# Shaping a minibinder against the hydroxylase BP3529

A phenylalanine stood out from one of the target's strands, with two helices and a loop of the binder gathered around it. The target was the Fe2OG dioxygenase domain of BP3529, a PKHD-type hydroxylase from Bordetella pertussis, and its partner was a 94-residue minibinder.

The target sequence: KIFPPLFNRYEGGEAFGYHVDNALRPVPGTAERVRTDLSATLFFSEPDSYDGGELVVDDTYGPRTVKLPAGHMVLYPGTSLHKVTPVTRGARISAFFWLQS

The starting binder: GEQEFYDEIEQLVRDSGRDLVVPANSPETRRRLRRVLRFAEAAVRRQREARGGAPPPGDVERFRLTDDEQEEAHRIIVDALADAVRRERRRRAQ

Predicted complex (target, then binder):
Amino acid sequence: KIFPPLFNRYEGGEAFGYHVDNALRPVPGTAERVRTDLSATLFFSEPDSYDGGELVVDDTYGPRTVKLPAGHMVLYPGTSLHKVTPVTRGARISAFFWLQS
Amino acid sequence: GEQEFYDEIEQLVRDSGRDLVVPANSPETRRRLRRVLRFAEAAVRRQREARGGAPPPGDVERFRLTDDEQEEAHRIIVDALADAVRRERRRRAQ
């Protein structure tokens, strides 16, 4: 089961600090709720079209930086601490969503 | 079934040890992604016009696609995940 993707656009220094997502999310317009077993980001902007905007996923072995080609997505555990670094040039369009297994 | 599909995806992520990258390899997928990107750009323009301009610097700008556009994005995601599961099944069979 996939939570409906949420779309976002980063530019002009916009960022999102380290956080962990909620374990359950209500699906707007329905009575359904989705567990956030996995987190996912689908990249729509080409990596050379913007500066920064790296997804950083952190665990006990240190942070991993993810900035993928347009059309690629990354999946990681929903319990992961993560952030998006500031977008200092161009714009980063992406979708993020959650999967329940 | 559907439950087995998502269980396999979770197992793929666990087996990767950290995170799983799912590429968009087919020309059809790239075409669909370009279409969704155009939807996203149009949605941002509509939202900014309704607001009277770009948002001030700060938090990320979130925007809404139409129901049909959202469904197209959903299909892209499901198709890409299905390809990842098929690739893993083939790898295990070797």

Every structure and outcome here came from computation, and nothing was measured at the bench. Each design was made from the best one so far, which I'll call the reference, and compared with it. Substitutions were always in the binder.

## 1. Q70→W

Let's begin in the third helix, where Q70 hydrogen-bonded to the backbone of target P5. According to the model, tryptophan probably impaired recognition severely. Its rings lay against target F3, P4 and P5, but were perhaps too bulky and rigid to settle beside that proline-rich stretch.

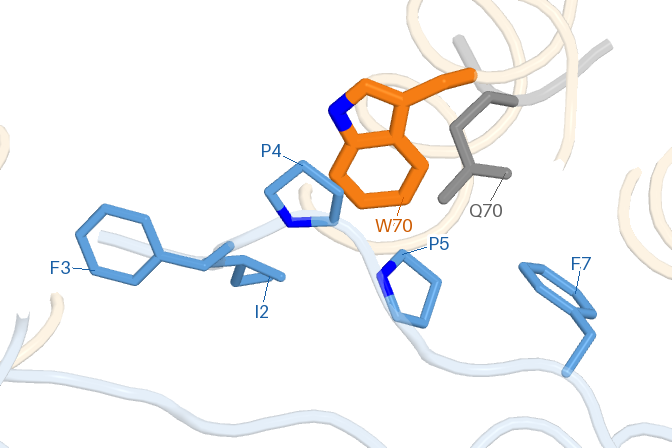
Q70→W, with the old side chain in gray, the new one in orange, and target I2, F3, P4, P5 and F7 in blue. Only one of the repeated predictions is pictured each time, with dashes for its possible hydrogen bonds; the description keeps to bonds found in a majority of the models.

## 2. P23→L

P23, in the binder's short strand, rested against target H72. Leucine improved the predicted affinity, and this design became the reference. L23 made a backbone hydrogen bond with target M73 and touched both M73 and L75. Proline lacks an amide hydrogen, so replacing it plausibly helped the strands pair.

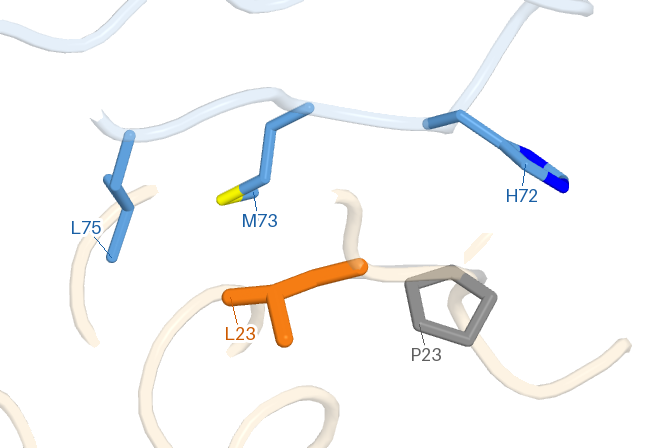
P23→L beside target H72, M73 and L75.

## 3. A80→R

A80, in the third helix, only grazed target M73. With arginine, modelled binding worsened. R80 leaned on M73 and hydrogen-bonded to the backbone of target G71, while binder L33 lost target L42 and F44. The long, charged side chain may have disturbed the neighboring hydrophobic packing.

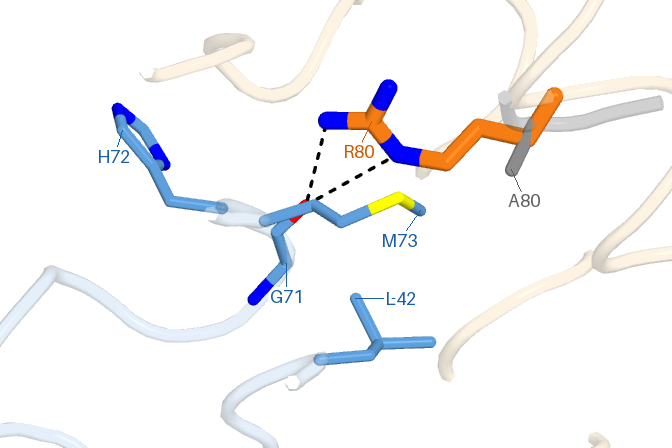
A80→R with target L42, G71, H72 and M73.

## 4. N25→S + E41→L

N25 hydrogen-bonded to the backbone of target G71, and E41, in the second helix, just reached target I93. The predicted hold was tighter, and both substitutions were carried forward.

Each new residue behaved much like the old one. Elsewhere, binder V21 gained contact with target L75, and binder F63 a backbone bond to target F7. Leucine may suit a nonpolar neighbor better than glutamate does, but neither substitution was tested alone.

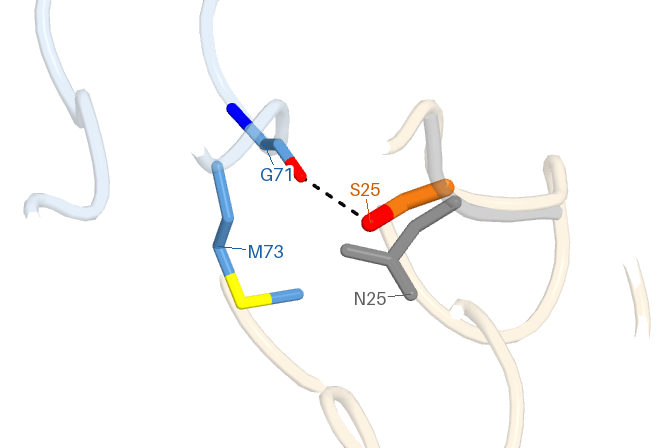
N25→S near target G71 and M73.

## 5. F63→I

F63, in the binder's long loop, paired its backbone with target F7 and lay along F7, N8 and R9. The computed effect of isoleucine on binding was positive, so it joined the reference. I63 kept the same contacts, which left the gain unexplained, although a β-branched residue might favor the extended backbone.

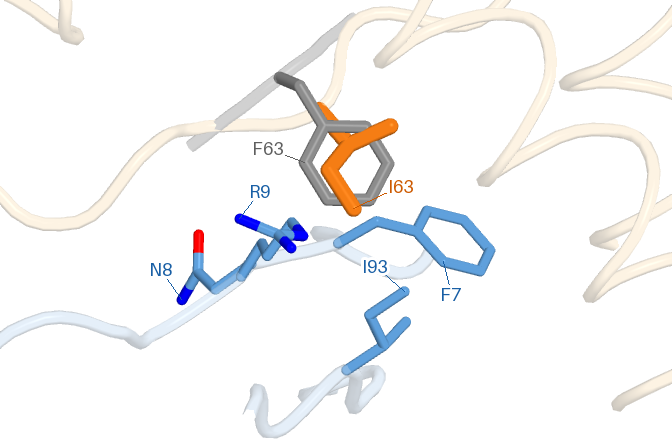
F63→I against target F7, N8, R9 and I93.

## 6. V13→Y

In the first helix, V13 touched target L38. The tyrosine variant was expected to bind about as well as the reference, and was not kept. Y13 retained L38 and also reached target P77, suggesting spare room that offered little reward for being filled.

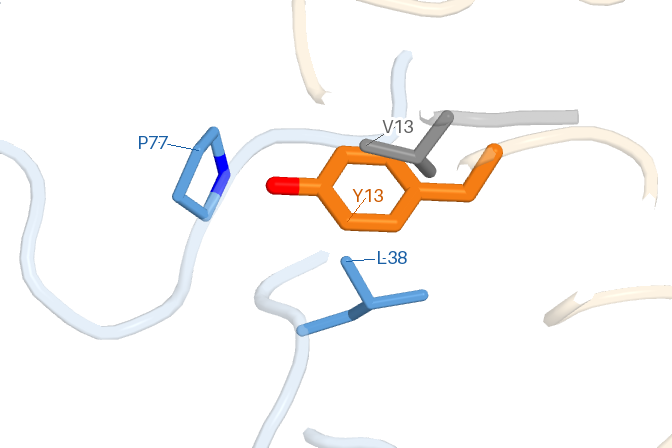
V13→Y with target L38 and P77.

## 7. Y6→N + A40→W

Y6 hydrogen-bonded to the backbone of target K1 and I2 and touched K1, Q100 and S101. A40, in the second helix, scarcely met target I93. In the model's view, the pair probably impaired recognition greatly.

N6 kept only the bond to K1. W40 pressed against target F7, R9 and I93, and binder I63 lost target N8. Lost packing at position 6, crowding at position 40, or both could have been responsible.

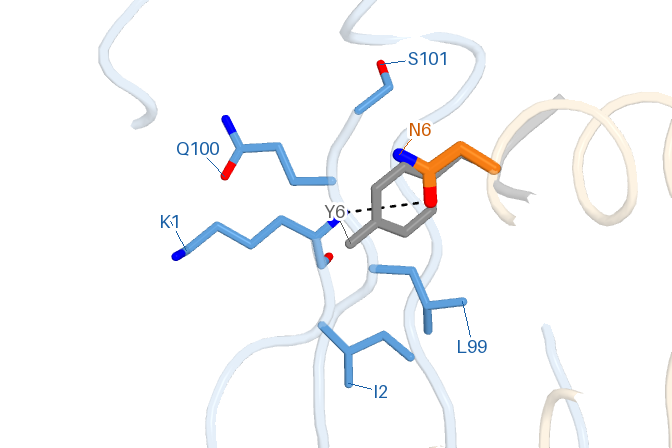
Y6→N among target K1, I2, L99, Q100 and S101.

## 8. Y6→L

Here the same tyrosine, which bridged the two ends of the target chain, was replaced on its own. Leucine left predicted affinity about where it was, and the reference stood. It touched target I2 and S101 without tyrosine's hydrogen bonds, so those bonds seemed dispensable when a nonpolar side chain filled the space.

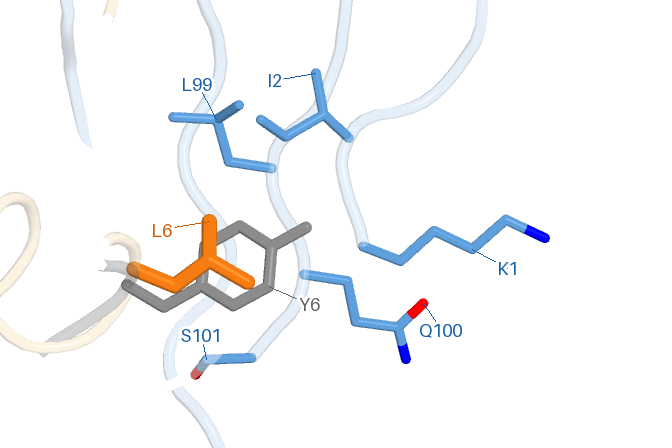
Y6→L among target K1, I2, L99, Q100 and S101.

## 9. L20→K + A84→R

L20, just before the binder's strand, nestled against target V57, R64 and V74, while A84 brushed target M73. Computed binding worsened sharply.

In the altered pose, K20 lay against target L68 and R84 found no lasting partner. Binder V21 and L23 lost their backbone bonds to target L75 and M73. A lysine facing nonpolar residues and an arginine could have dislodged the strand, though the two substitutions were not separated.

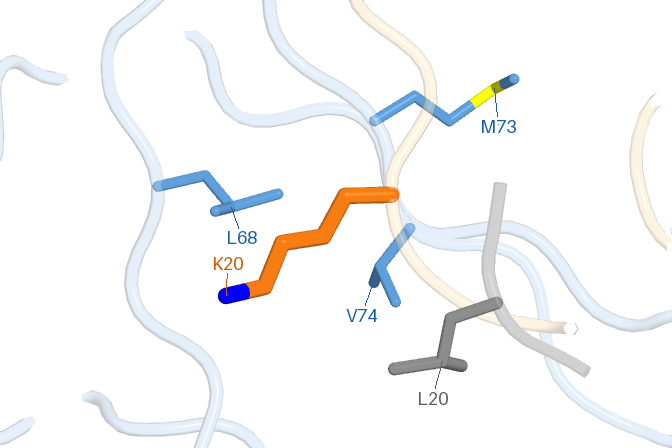
L20→K with target L68, M73 and V74, the old binder overlaid on the new pose.

## 10. V22→P

V22 sat in the middle of the binder's strand, touching target L68. With proline, the modelled hold was far looser. P22 met target H72 instead, binder L20 lost target V57 and R64, and binder V13 lost target L38. Proline's constrained backbone likely distorted the strand and shifted the binder.

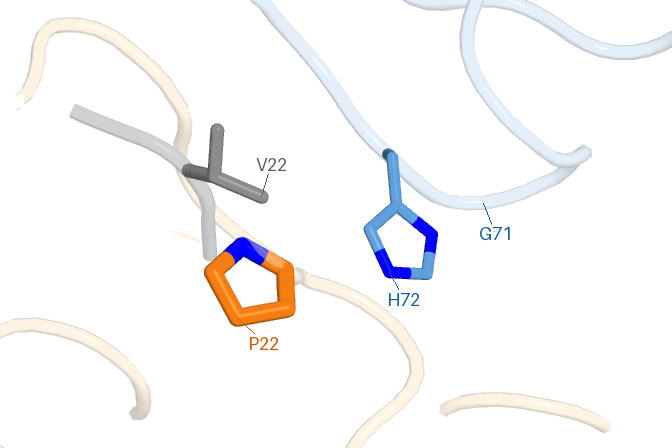
V22→P near target G71 and H72, the old binder overlaid on the new pose.

## 11. D59→G

Back in the long loop, D59 made only glancing contact with target E14. The predicted effect of glycine on binding was neutral, and aspartate stayed. G59 was similarly marginal, so the two acids had probably repelled each other very little.

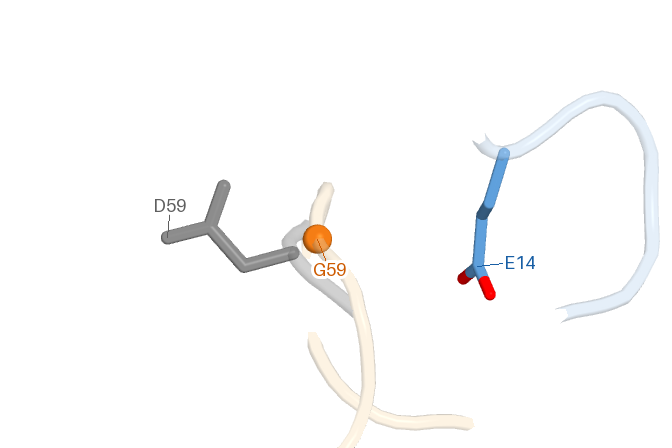
D59→G near target E14.

## 12. S25→A

S25, like the asparagine before it, hydrogen-bonded to the backbone of target G71. The alanine variant was predicted to bind about as tightly as the reference, which remained in place. A25 simply rested against G71, suggesting that this hydrogen bond was not essential.

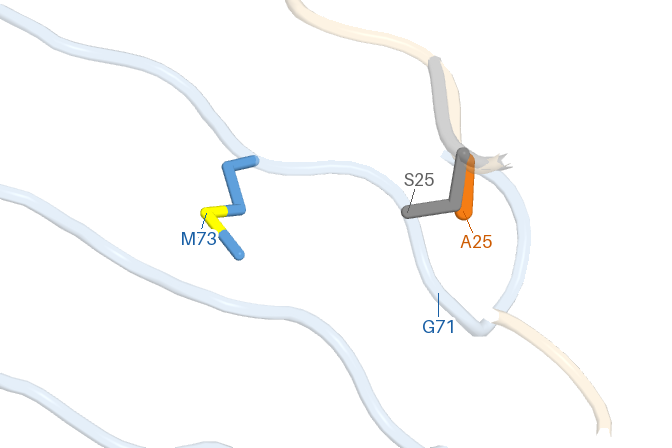
S25→A beside target G71 and M73.

## 13. H74→M

H74, in the third helix, bonded to the backbone of target I2 and lay against P4 and P5. Per the model, methionine probably left recognition intact, and it was not adopted. M74 touched all three residues, so nonpolar contact may have made up for the missing bond.

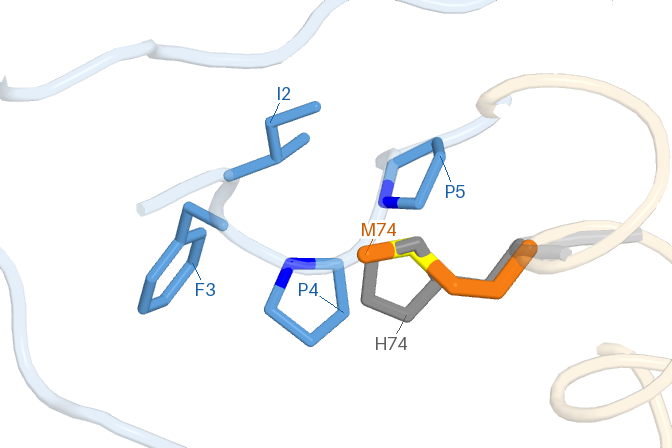
H74→M alongside target I2, F3, P4 and P5.

## 14. E61→Q

E61 paired its backbone with that of target R9. Glutamine left computed affinity essentially unchanged, so glutamate remained. Q61 kept the pairing, touched target R9 and E14, and hydrogen-bonded to E14. That extra bond may have been worth little in competition with water.

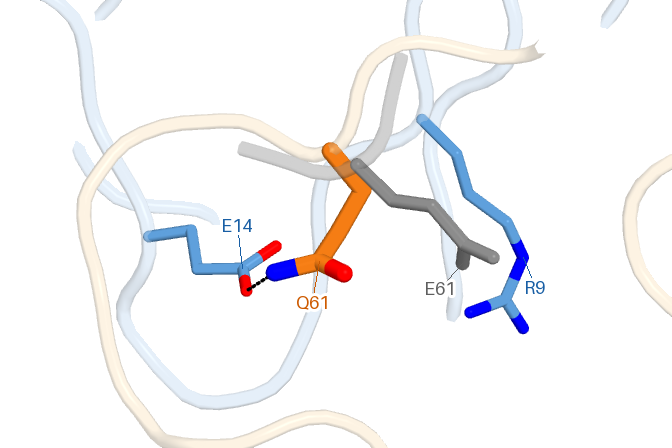
E61→Q with target R9 and E14.

## 15. L33→W

L33, in the second helix, fitted against target L42, F44 and G71. Predicted binding worsened with tryptophan. W33 kept those partners, added target M73 and bonded to the G71 backbone, but binder S25 lost its own bond there and binder I77 lost target F7. The larger ring probably displaced its neighbors.

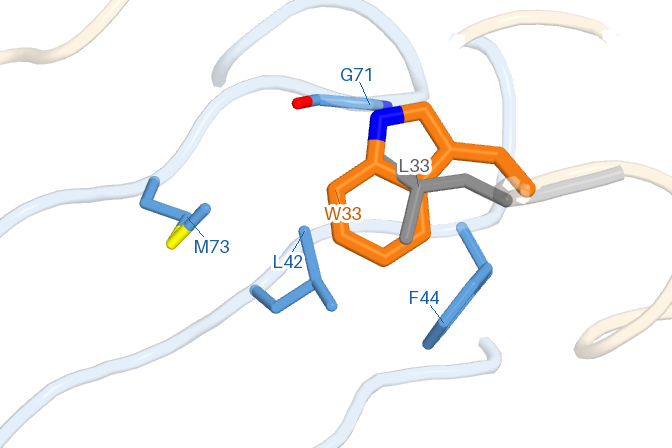
L33→W against target L42, F44, G71 and M73.

## 16. V60→P

V60, in the long loop, touched target N8 and Y10. The modelled hold with proline was neither tighter nor looser, and valine was retained. P60 kept only Y10, so the N8 contact appeared to matter little, and the loop seemed to accept a stiffer backbone here.

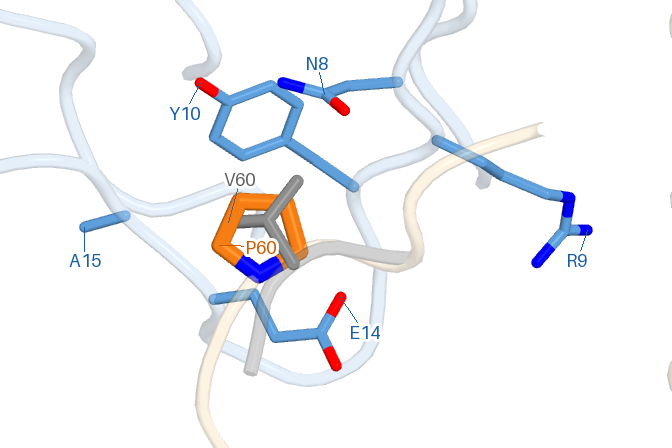
V60→P near target N8, R9, Y10, E14 and A15.

## 17. L37→Y + Q70→M

L37 lay against target F44 and I93, and Q70, you'll recall, bonded to the backbone of target P5. The joint effect on predicted binding was neutral, and neither substitution was kept.

Y37 had the same partners as leucine, while M70 traded the hydrogen bond for contact with target P5 and F7. Unless the two effects cancelled, this suggested that tryptophan's trouble in design 1 came more from its shape than from the lost bond.

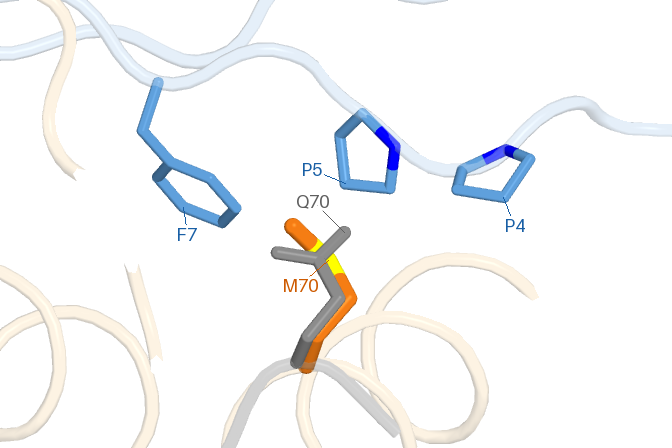
Q70→M beside target P4, P5 and F7.

## 18. S25→T + I77→W

S25 bonded to the backbone of target G71, and I77 sat in a hydrophobic cluster of target P5, F7, L42 and F97. This variant was expected to bind far less tightly than the reference.

T25 preserved the bond, whereas W77 gained target A95 and lost F7. Since position 25 had tolerated alanine, an oversized tryptophan seemed the likelier cause, though it was never tested alone.

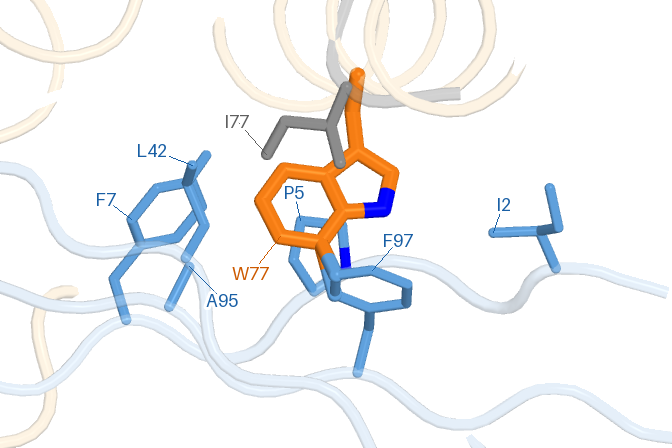
I77→W among target I2, P5, F7, L42, A95 and F97.

## 19. I9→V

I9, in the first helix, touched target L38 and L99. By the model's account, valine probably left recognition intact, and the reference did not change. V9 reached only L99, perhaps at little cost because binder V13 still covered target L38.

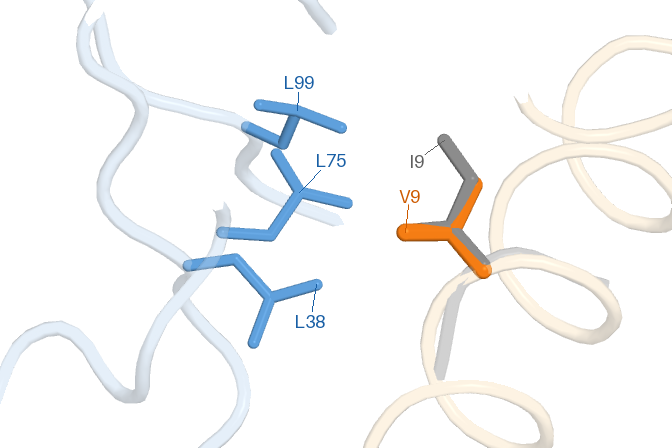
I9→V with target L38, L75 and L99.

## What this target wants

The best overall was design 5, carrying P23→L + N25→S + E41→L + F63→I. It was predicted to bind far better than the start, and its interface was modelled with confidence.

Its sequence: GEQEFYDEIEQLVRDSGRDLVVLASSPETRRRLRRVLRFALAAVRRQREARGGAPPPGDVERIRLTDDEQEEAHRIIVDALADAVRRERRRRAQ

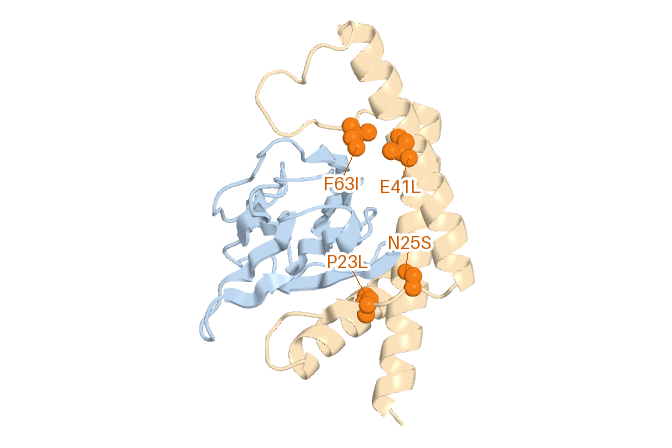
The final complex, with the target in pale blue, the binder in pale orange, and side chains that differ from the start as orange spheres.

So what should you take away? The predictions favored backbone pairing at two places. Binder V21 and L23 paired with target L75 and M73, one residue along from the starting register, and binder E61 and I63 paired with target R9 and F7. Leucine was preferred to proline at 23, and isoleucine to phenylalanine at 63. Serine at 25 and leucine at 41 were favored as a pair.

Around those pairings, the preferred design used medium-sized nonpolar side chains: L20 against target V57 and V74, and L33, V36 and I77 over the patch formed by target F7, L42, F44 and F97. Binder positions 9, 13, 25, 59, 60, 61 and 74 each tolerated an alternative, and position 6 accepted leucine.

The predictions argued against proline in the binder's strand, arginine at 80, and tryptophan at 33 or 70. Less certainly, because they came in pairs, they also disfavored positive charges at 20 and 84, asparagine at 6, and tryptophan at 40 or 77. Above all, they favored side chains that covered the hydrophobic surface without crowding it and left the backbones free to pair.